Student: The target is a putative bacterial pterin-4-alpha-carbinolamine dehydratase: MKLIDQHCTHGAPALDPATIQTRLLDVPEWQAIDGTIAREFTFANYRATIDFVNAIANMAEAQNHHPEMTVGYRRCTVAYTTHSAGGALSDNDFICAARADAIYVQGPSA

The starting binder is an antibody Fv: VH: EVTLKESGPALVKPTQTLTLTCTFSGFSLSTGGLIAGWIRQPPGKALEWLANILVSDAKNYNPSLKNRLTISKDTSKNQVVLTMTNMDPVDTATYYCARVKNDAFDVWGQGTMVTVSS VL: DIQMTQSPSSLSASVGDRVTITCLASEDVNDSLAWYQQKPGKAPKLLIYAASKLQSGVPSRFSGSGSGTDYTLTISSLQPEDFATYYCQQDYSEAETFGGGTKVEIK

A model of the two together, with the target as the first chain:
Amino acid sequence: MKLIDQHCTHGAPALDPATIQTRLLDVPEWQAIDGTIAREFTFANYRATIDFVNAIANMAEAQNHHPEMTVGYRRCTVAYTTHSAGGALSDNDFICAARADAIYVQGPSA
Amino acid sequence: EVTLKESGPALVKPTQTLTLTCTFSGFSLSTGGLIAGWIRQPPGKALEWLANILVSDAKNYNPSLKNRLTISKDTSKNQVVLTMTNMDPVDTATYYCARVKNDAFDVWGQGTMVTVSS
Amino acid sequence: DIQMTQSPSSLSASVGDRVTITCLASEDVNDSLAWYQQKPGKAPKLLIYAASKLQSGVPSRFSGSGSGTDYTLTISSLQPEDFATYYCQQDYSEAETFGGGTKVEIK
């Protein structure tokens, strides 16, 4: 089952390093550093940036798994970690990363 | 490893439309969400940005040229295409395509020289 | 659109010299600034992105600094292969702009 077809679950466990490396292959634009995965997204203008932020917020609420976002004029960095897994990466982080990638490719209104 | 290659005519007559194609290797536009742009350089002069196409298919154009430029992508051919109308001898330049990553042009094609003359 | 003014337009230096090139933006570009090296007959090569981050494979003698409107490229010890023209570029606004270039000549 593709990551974008999965849903976040409560209490998702920390992933081991080998599984993290496998999951990163599904989200190759994301970088993993110290229990966090992050990606910077670039947009044509501020309206597109904010529309993306709102679409990510809607997805995060639906999944009950929320990122840290840094929002600029034409850029947004989305960072995921799983606090309930001790600040490590869980499948929830990769599910939401893949969903964020899909939102970016498709456009927020789709 | 991602590589880019420009293709198109070396010679264009004034008033004609130029079509340039940038072909990507080592990356698929259908799955990867690539951002790409076009830059030109007249002989002996500075770089001039022309256009970008973003993952969402949004486009930004150089304001001084926007009425003459169209950028598009063809994911089935793994290509980004630039069209520039009403060519003039002052448009003689080397035309580059480049990938955008981390808000910079991190991979460039070799460039293609386009001469506009009768 | 944001004007990018590079200085100097050209310079000559000896191998081993410390070289600095300045890029002034007409408006705050919020570190959305890159530096490129271009050798004659070749495509530009990315050196620095996000004002100060070194691109993979670029020698550590290259560094970028600055913020707001004022940015600097530094070559800490000039090498013979650093003979080139250098460009800054902002990607903050919807219309990207390059500086006019700085030609570095080795004495």
């Amino acid at each position: 089952m593709k990551l974008i077809d999965q849903h976040c679950t409560h209490g998702a466990p920390a992933l081991d390093p080998a599984t993290i490396q496998t999951r990163l292959l599904d989200v190759p634009e994301w970088q993993a550093i110290d229990g966090t995965i992050a990606r910077e997204f670039t947009f044509a203008n501020y309206r597109a940036t904010i529309d993306f932020v709102n679409a990510i917020a809607n997805m995060a609420e639906a999944q009950n798994h929320h990122p840290e976002m840094t929002v600029g004029y034409r850029r947004c960095t989305v960072a995921y970690t799983t606090h309930s897994a001790g600040g490590a990466l869980s499948d929830n982080d990769f599910i939401c990363a893949a969903r964020a990638d899909a939102i970016y490719v498709q456009g927020p209104s789709a | 490893e991602v590589t880019l290659k420009e293709s198109g005519p070396a010679l264009v007559k004034p008033t004609q439309t130029l079509t340039l194609t940038c072909t990507f290797s080592g990356f698929s536009l259908s799955t990867g969400g690539l951002i790409a742009g076009w830059i030109r350089q007249p002989p002996g002069k500075a770089l001039e940005w022309l256009a970008n196409i973003l993952v969402s298919d949004a486009k930004n154009y150089n304001p001084s040229l926007k009425n003459r430029l169209t950028i598009s992508k063809d994911t089935s051919k793994n290509q980004v295409v630039l069209t520039m109308t009403n060519m003039d001898p002052v448009d003689t330049a080397t035309y580059y395509c480049a990938r955008v990553k981390n808000d910079a042009f991190d991979v460039w094609g070799q460039g293609t020289m386009v001469t506009v003359s009768s | 659109d944001i004007q990018m003014t590079q200085s100097p337009s050209s310079l000559s230096a000896s191998v081993g010299d410390r070289v600095t090139i300045t890029c002034l933006a007409s408006e705050d570009v919020n570190d959305s600034l890159a530096w490129y090296q271009q050798k004659p007959g070749k495509a530009p090569k990315l050196l620095i992105y996000a004002a100060s981050k070194l691109q993979s494979g670029v020698p550590s003698r290259f560094s970028g600094s600055g913020s707001g409107t004022d940015y600097t490229l530094t070559i800490s010890s000039l090498q013979p292969e650093d003979f080139a023209t250098y460009y800054c570029q902002q990607d903050y606004s919807e219309a990207e702009t390059f500086g006019g270039g700085t030609k570095v000549e080795i004495k």

How does it sit on the target?

Tutor: With each chain numbered sequentially, heavy-chain CDR-H2 places L54 against target F43 and A44, and V55 against the target's helical Y104 and V105. Heavy-chain N60 hydrogen-bonds to the backbone of target A44. In CDR-H3, heavy-chain D103 bonds to the target's strand residues T42 and R75. Light-chain CDR-L3, from D91 to E94, meets target N45, Y73, R74 and R75, with D91 forming salt bridges to both arginines. All structures and binding effects here are computed, and would take experiments to confirm.

Student: Does G to W at heavy-chain position 33 leave affinity intact?

Tutor: No, predicted affinity drops sharply. This CDR-H1 glycine just grazes target R39 and V105, and with tryptophan the binder has no reliable placement. The large ring probably lacks room. The start remains the incumbent, our best design so far.

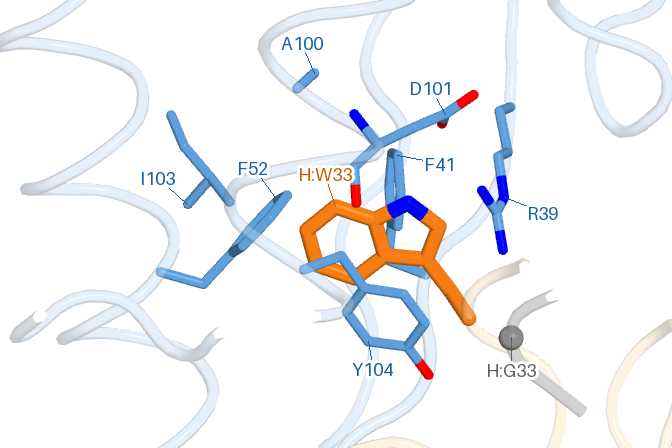
Heavy-chain G33 (gray) to W (orange), laid onto the earlier pose, with target residues in blue, including R39, D101 and Y104. In every panel, a dashed line is a polar contact in that particular model; a bond that most other predictions lack is treated as absent in the text.

Student: How does D to L at heavy-chain position 103 compare with the incumbent?

Tutor: It probably matches it in predicted binding, so aspartate stays. Leucine rests against target T42 and R75 but gives up the hydrogen bond and salt bridge to them, and light-chain D91 also loses its bonds to R75. Removing a negative charge near target E40 may offset those losses.

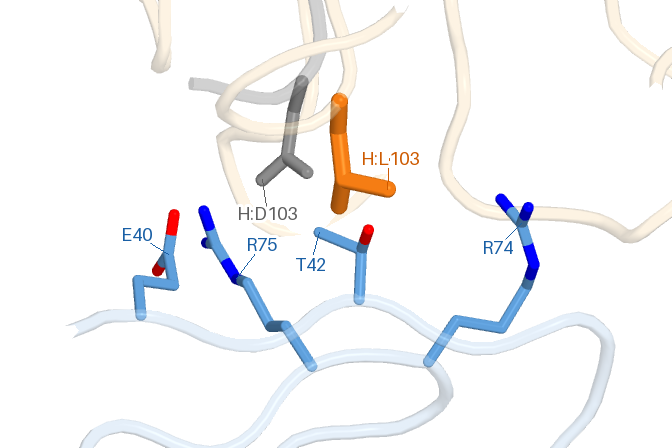
Heavy-chain D103 to L, with target E40, T42, R74 and R75.

Student: True or false: S to Y at light-chain position 32 would outperform the incumbent.

Tutor: True, by a wide predicted margin. The CDR-L1 serine hardly reaches target R75, whereas tyrosine lies against it and hydrogen-bonds to target E40. A ring tipped with a hydroxyl seems to suit both neighbours. Although heavy-chain D103 loses its close packing with that arginine, this variant becomes the incumbent.

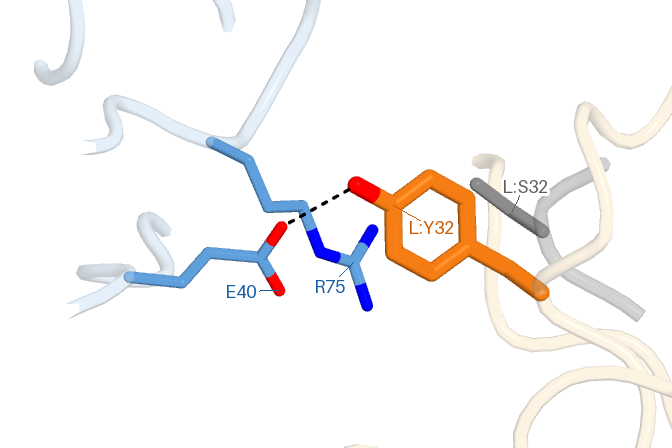
Light-chain S32 to Y, with target E40 and R75.

Student: Tell me plainly whether V to F at heavy-chain position 55 helps or harms.

Tutor: It harms predicted binding severely. Valine nestles against target Y104 and V105, while the phenylalanine variant cannot be placed with confidence. The longer, rigid side chain may fit this helix surface poorly.

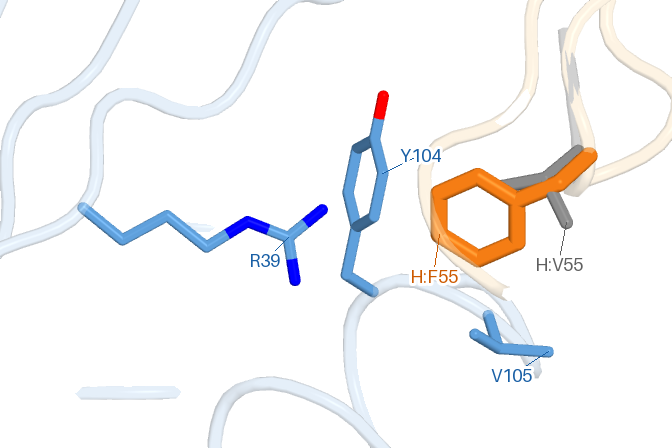
Heavy-chain V55 to F, laid onto the earlier pose, with target R39, Y104 and V105.

Student: E to Q at light-chain position 94: keep or toss?

Tutor: Toss; modelled binding is far worse. Glutamate touches target N45 and Y73 and hydrogen-bonds to the latter. Glutamine has nearly the same shape, yet yields no dependable pose, which suggests that the charged carboxylate matters.

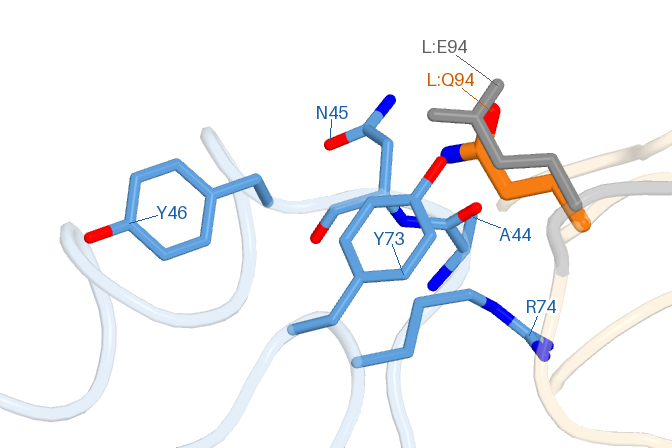
Light-chain E94 to Q, laid onto the earlier pose, with target N45, Y73 and R74.

Student: Does L to F at heavy-chain position 54 reduce binding?

Tutor: No, it increases predicted binding. In the incumbent, leucine rests only on target F43, while phenylalanine spans T42, F43 and A44. Its flat ring probably covers more of the surface where that strand turns into a loop. The mutation is carried forward.

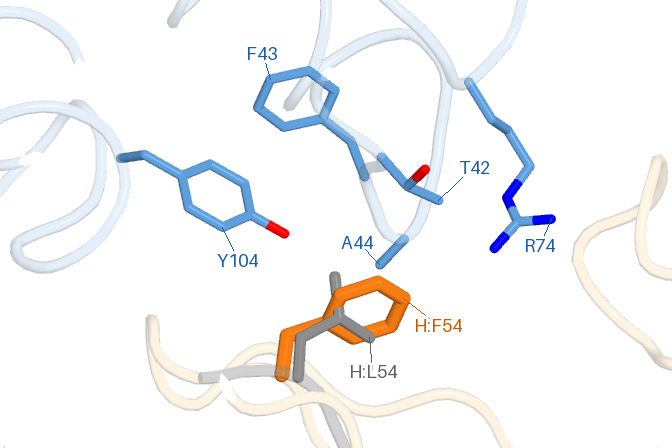
Heavy-chain L54 to F, with target T42, F43 and A44.

Student: Is affinity intact after S to N at heavy-chain position 56?

Tutor: Yes, computed affinity is about the same. This CDR-H2 serine skims target Y104, V105 and G107, and asparagine settles against G107 in the loop. The closer contact brings no clear benefit, so serine stays.

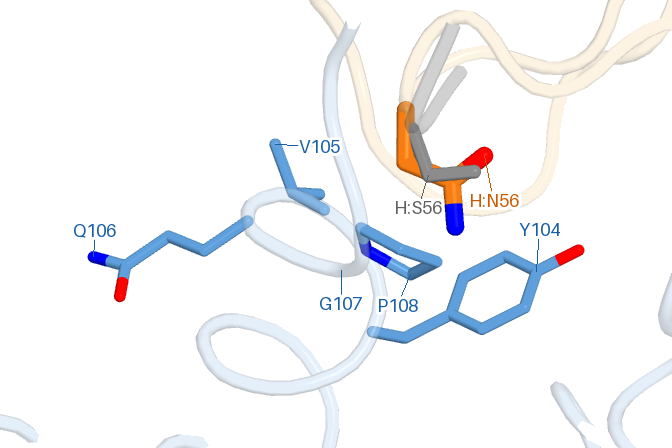
Heavy-chain S56 to N, with target Y104, V105 and G107.

Student: Evaluate G to S at heavy-chain position 32 against the incumbent.

Tutor: It probably outperforms it, going by the prediction. The CDR-H1 glycine only brushes target V105. Serine hydrogen-bonds to target R39 through both backbone and side chain, and sits against the target's helical D101. A small polar group seems enough to fasten this loop, and the variant becomes the incumbent.

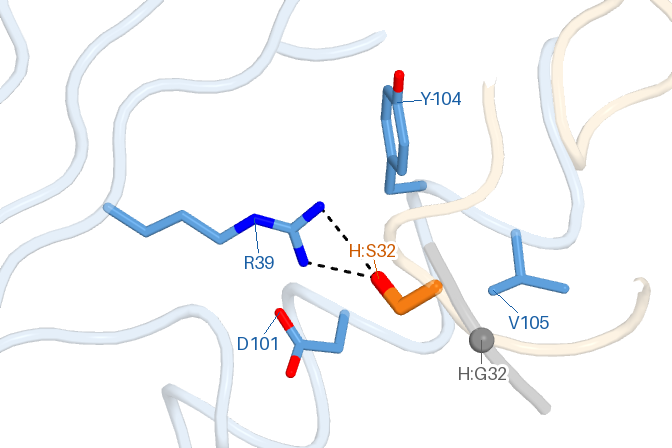
Heavy-chain G32 to S, with the old binder laid onto the new pose, beside target R39, D101 and V105.

Student: True or false: V to T at heavy-chain position 55 would bind better than the incumbent.

Tutor: False, it is predicted to underperform. Threonine keeps valine's contact with target V105 but loses Y104, and heavy-chain S32 loses its hydrogen bonds to target R39. The shapes are similar, so trading a methyl for a hydroxyl probably suits this hydrophobic patch poorly.

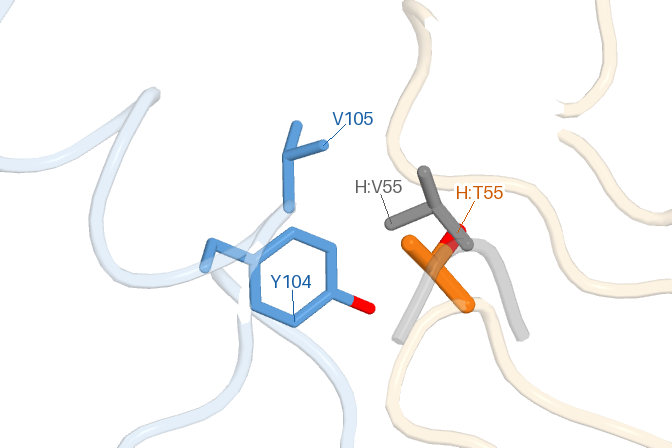
Heavy-chain V55 to T, with target Y104 and V105.

Student: Plainly, does G to H at heavy-chain position 33 help or harm?

Tutor: It harms modelled binding. Glycine scarcely meets target E29 and R39, whereas histidine hydrogen-bonds to R39 and also presses against target D101 and V105. However, heavy-chain S32 loses its own bonds to that arginine, and heavy-chain I35 comes away from target T42. The ring appears to gain contacts at its neighbours' expense.

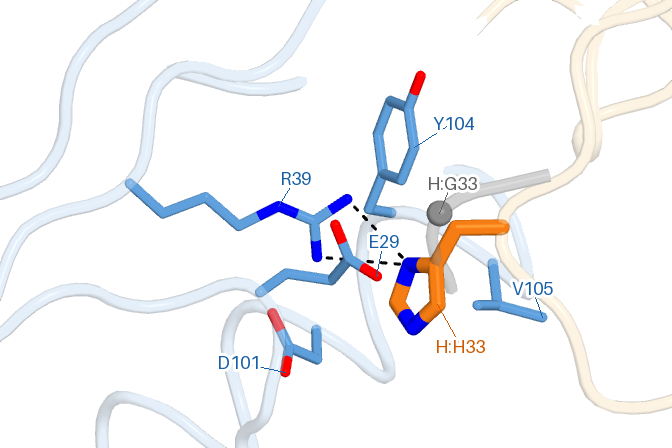
Heavy-chain G33 to H, with target E29, R39, D101 and V105.

Student: Keep or toss S to Q at light-chain position 93?

Tutor: Either; predicted binding is essentially unaffected, and the incumbent retains serine. Both residues make a backbone hydrogen bond with target R74, which may be why the side chain matters little. Light-chain E94 gains contact with that arginine, to no evident advantage.

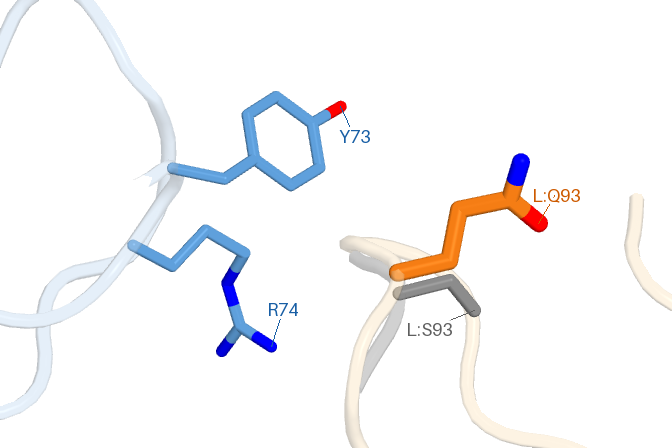
Light-chain S93 to Q, with target Y73 and R74.

Student: Does F to S at heavy-chain position 54 reduce binding?

Tutor: Yes, predicted binding falls greatly. Phenylalanine covers target T42, F43 and A44, and with serine no trustworthy arrangement emerges. A small polar residue presumably cannot replace that broad nonpolar surface.

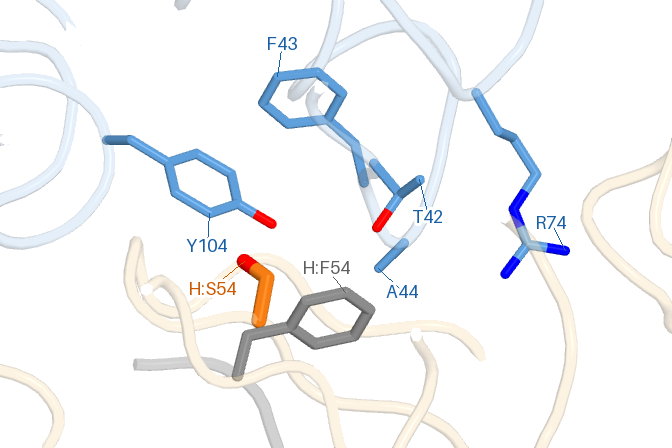
Heavy-chain F54 to S, with target T42, F43 and A44.

Student: Does G to N at heavy-chain position 33 preserve affinity?

Tutor: Yes, expected affinity is intact. Asparagine turns a glancing contact with target E29 into a close, hydrogen-bonded one, without the neighbouring losses seen with histidine. This position seems to tolerate a modest side chain better than a ring. With no clear gain, glycine stays.

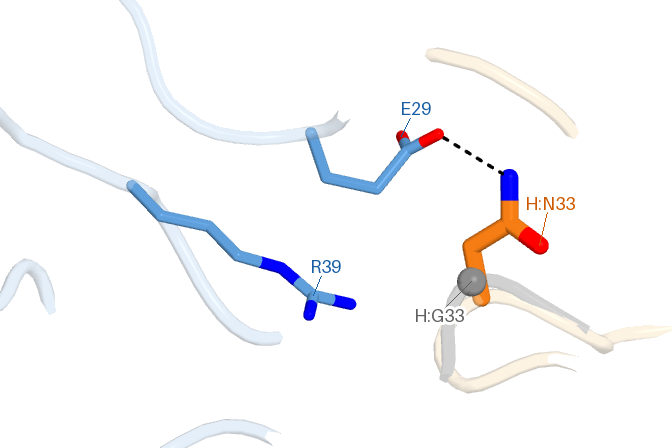
Heavy-chain G33 to N, with target E29 and R39.

Student: How does S to D at heavy-chain position 56 measure up to the incumbent?

Tutor: It is predicted to underperform badly. Serine's faint contacts with target Y104, V105 and G107 give way to a faint one with A48. Heavy-chain S32 loses its bonds to target R39, and heavy-chain F54 loses target T42. Since the similarly sized asparagine is tolerated, the negative charge is the likely cause.

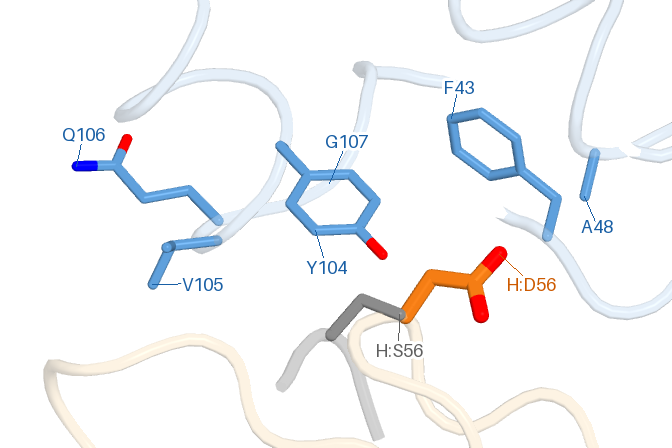
Heavy-chain S56 to D, with target A48, Y104, V105 and G107.

Student: True or false: V to W at heavy-chain position 55 would beat the incumbent.

Tutor: False, its computed binding is weaker. Tryptophan still contacts target Y104 and V105, but heavy-chain S32 loses its bonds to target R39 and heavy-chain I35 leaves target T42. Accommodating the ring may displace CDR-H1. The contacts do not explain why the smaller phenylalanine fares worse still.

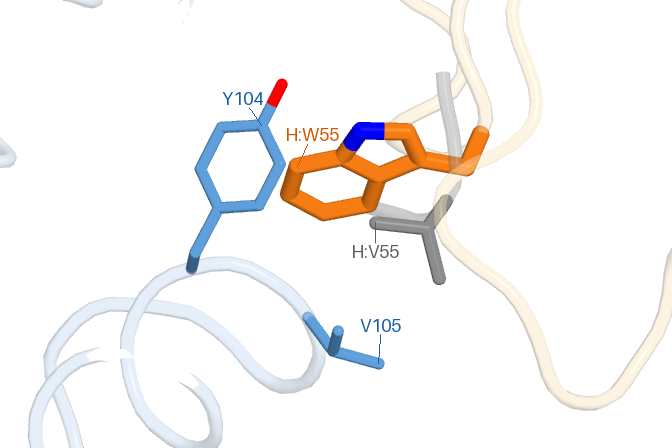
Heavy-chain V55 to W, with target Y104 and V105.

Student: Tell me whether E to R at light-chain position 94 helps or harms.

Tutor: It harms predicted binding greatly. Glutamate holds target N45 and Y73, while arginine leaves the binder's placement uncertain. A positive charge near target R74 may be repelled, but neutral glutamine also fares badly, so losing the carboxylate is the likelier shared cause.

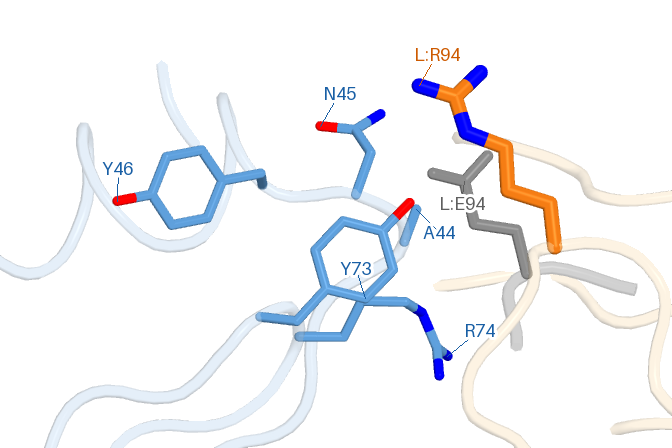
Light-chain E94 to R, with target N45, Y73 and R74.

Student: F to L at heavy-chain position 54: keep or toss?

Tutor: Toss; modelled binding worsens a great deal. Returning to leucine retains target F43 but gives up T42 and A44. Being hydrophobic is apparently not enough here without the breadth of the ring.

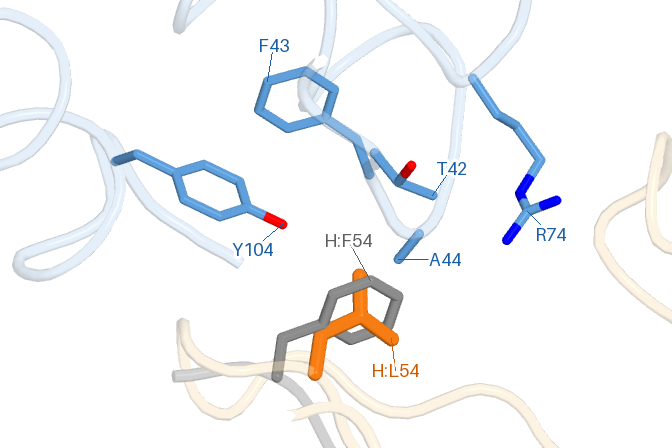
Heavy-chain F54 to L, with target T42, F43 and A44.

Student: Does K to D at heavy-chain position 59 reduce binding?

Tutor: Yes, it reduces predicted binding, so lysine stays. This CDR-H2 residue only brushes target A44, and aspartate makes no lasting contact with the target. Such marginal contacts do not explain the drop.

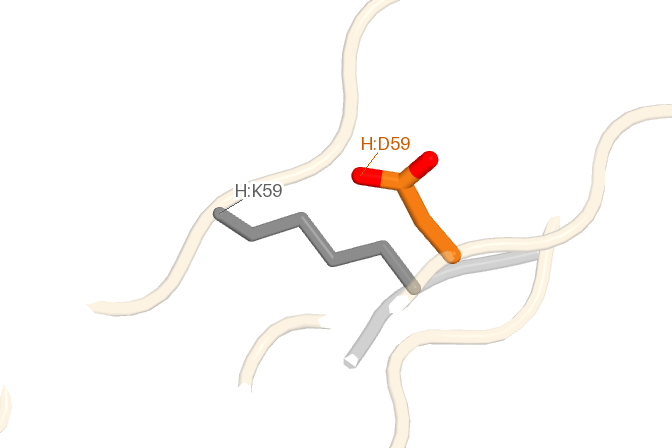
Heavy-chain K59 to D, with no target residue close enough to be drawn.

Student: Which design is best overall?

Tutor: The one combining S to Y at light-chain position 32, L to F at heavy-chain position 54 and G to S at heavy-chain position 32. Its interface is confidently modelled, and it is predicted to bind far better than the start.

Its sequence is: VH: EVTLKESGPALVKPTQTLTLTCTFSGFSLSTSGLIAGWIRQPPGKALEWLANIFVSDAKNYNPSLKNRLTISKDTSKNQVVLTMTNMDPVDTATYYCARVKNDAFDVWGQGTMVTVSS VL: DIQMTQSPSSLSASVGDRVTITCLASEDVNDYLAWYQQKPGKAPKLLIYAASKLQSGVPSRFSGSGSGTDYTLTISSLQPEDFATYYCQQDYSEAETFGGGTKVEIK

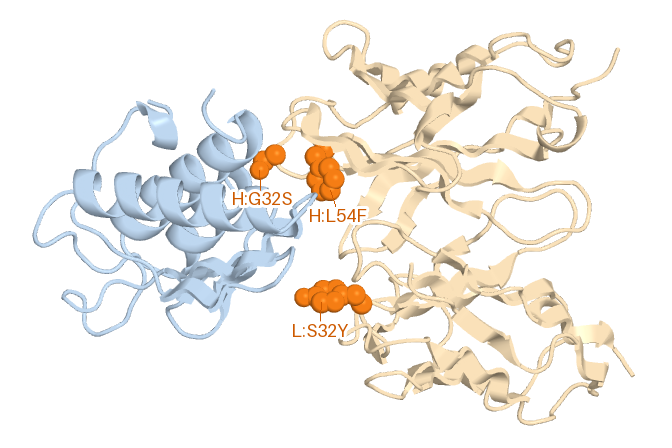
The whole final complex, with the target pale blue, the binder pale orange and the side chains that differ from the start as orange spheres.

Student: What does this target want from a binder?

Tutor: The predictions favor aromatic rings over the target's strands: heavy-chain F54 across target T42 to A44, and light-chain Y32 against target R75 with its hydroxyl reaching E40. Near the helix they favor compact residues: nonpolar heavy-chain V55 on target Y104 and V105, and polar heavy-chain S32 bonded to target R39. They also favor glutamate at light-chain position 94, beside target Y73. Light-chain D91 bridges to target R74 and R75, and heavy-chain N60 bonds to target A44, though no variant tests either.

There is some latitude for asparagine at heavy-chain positions 33 and 56, leucine at heavy-chain position 103 and glutamine at light-chain position 93. In the heavy chain, the predictions disfavor rings at 33 and 55, threonine at 55, smaller residues at 54, and aspartate at 56 or 59. An added contact is best judged alongside what its neighbours lose: several variants with weaker predicted binding break the bonds between heavy-chain S32 and target R39.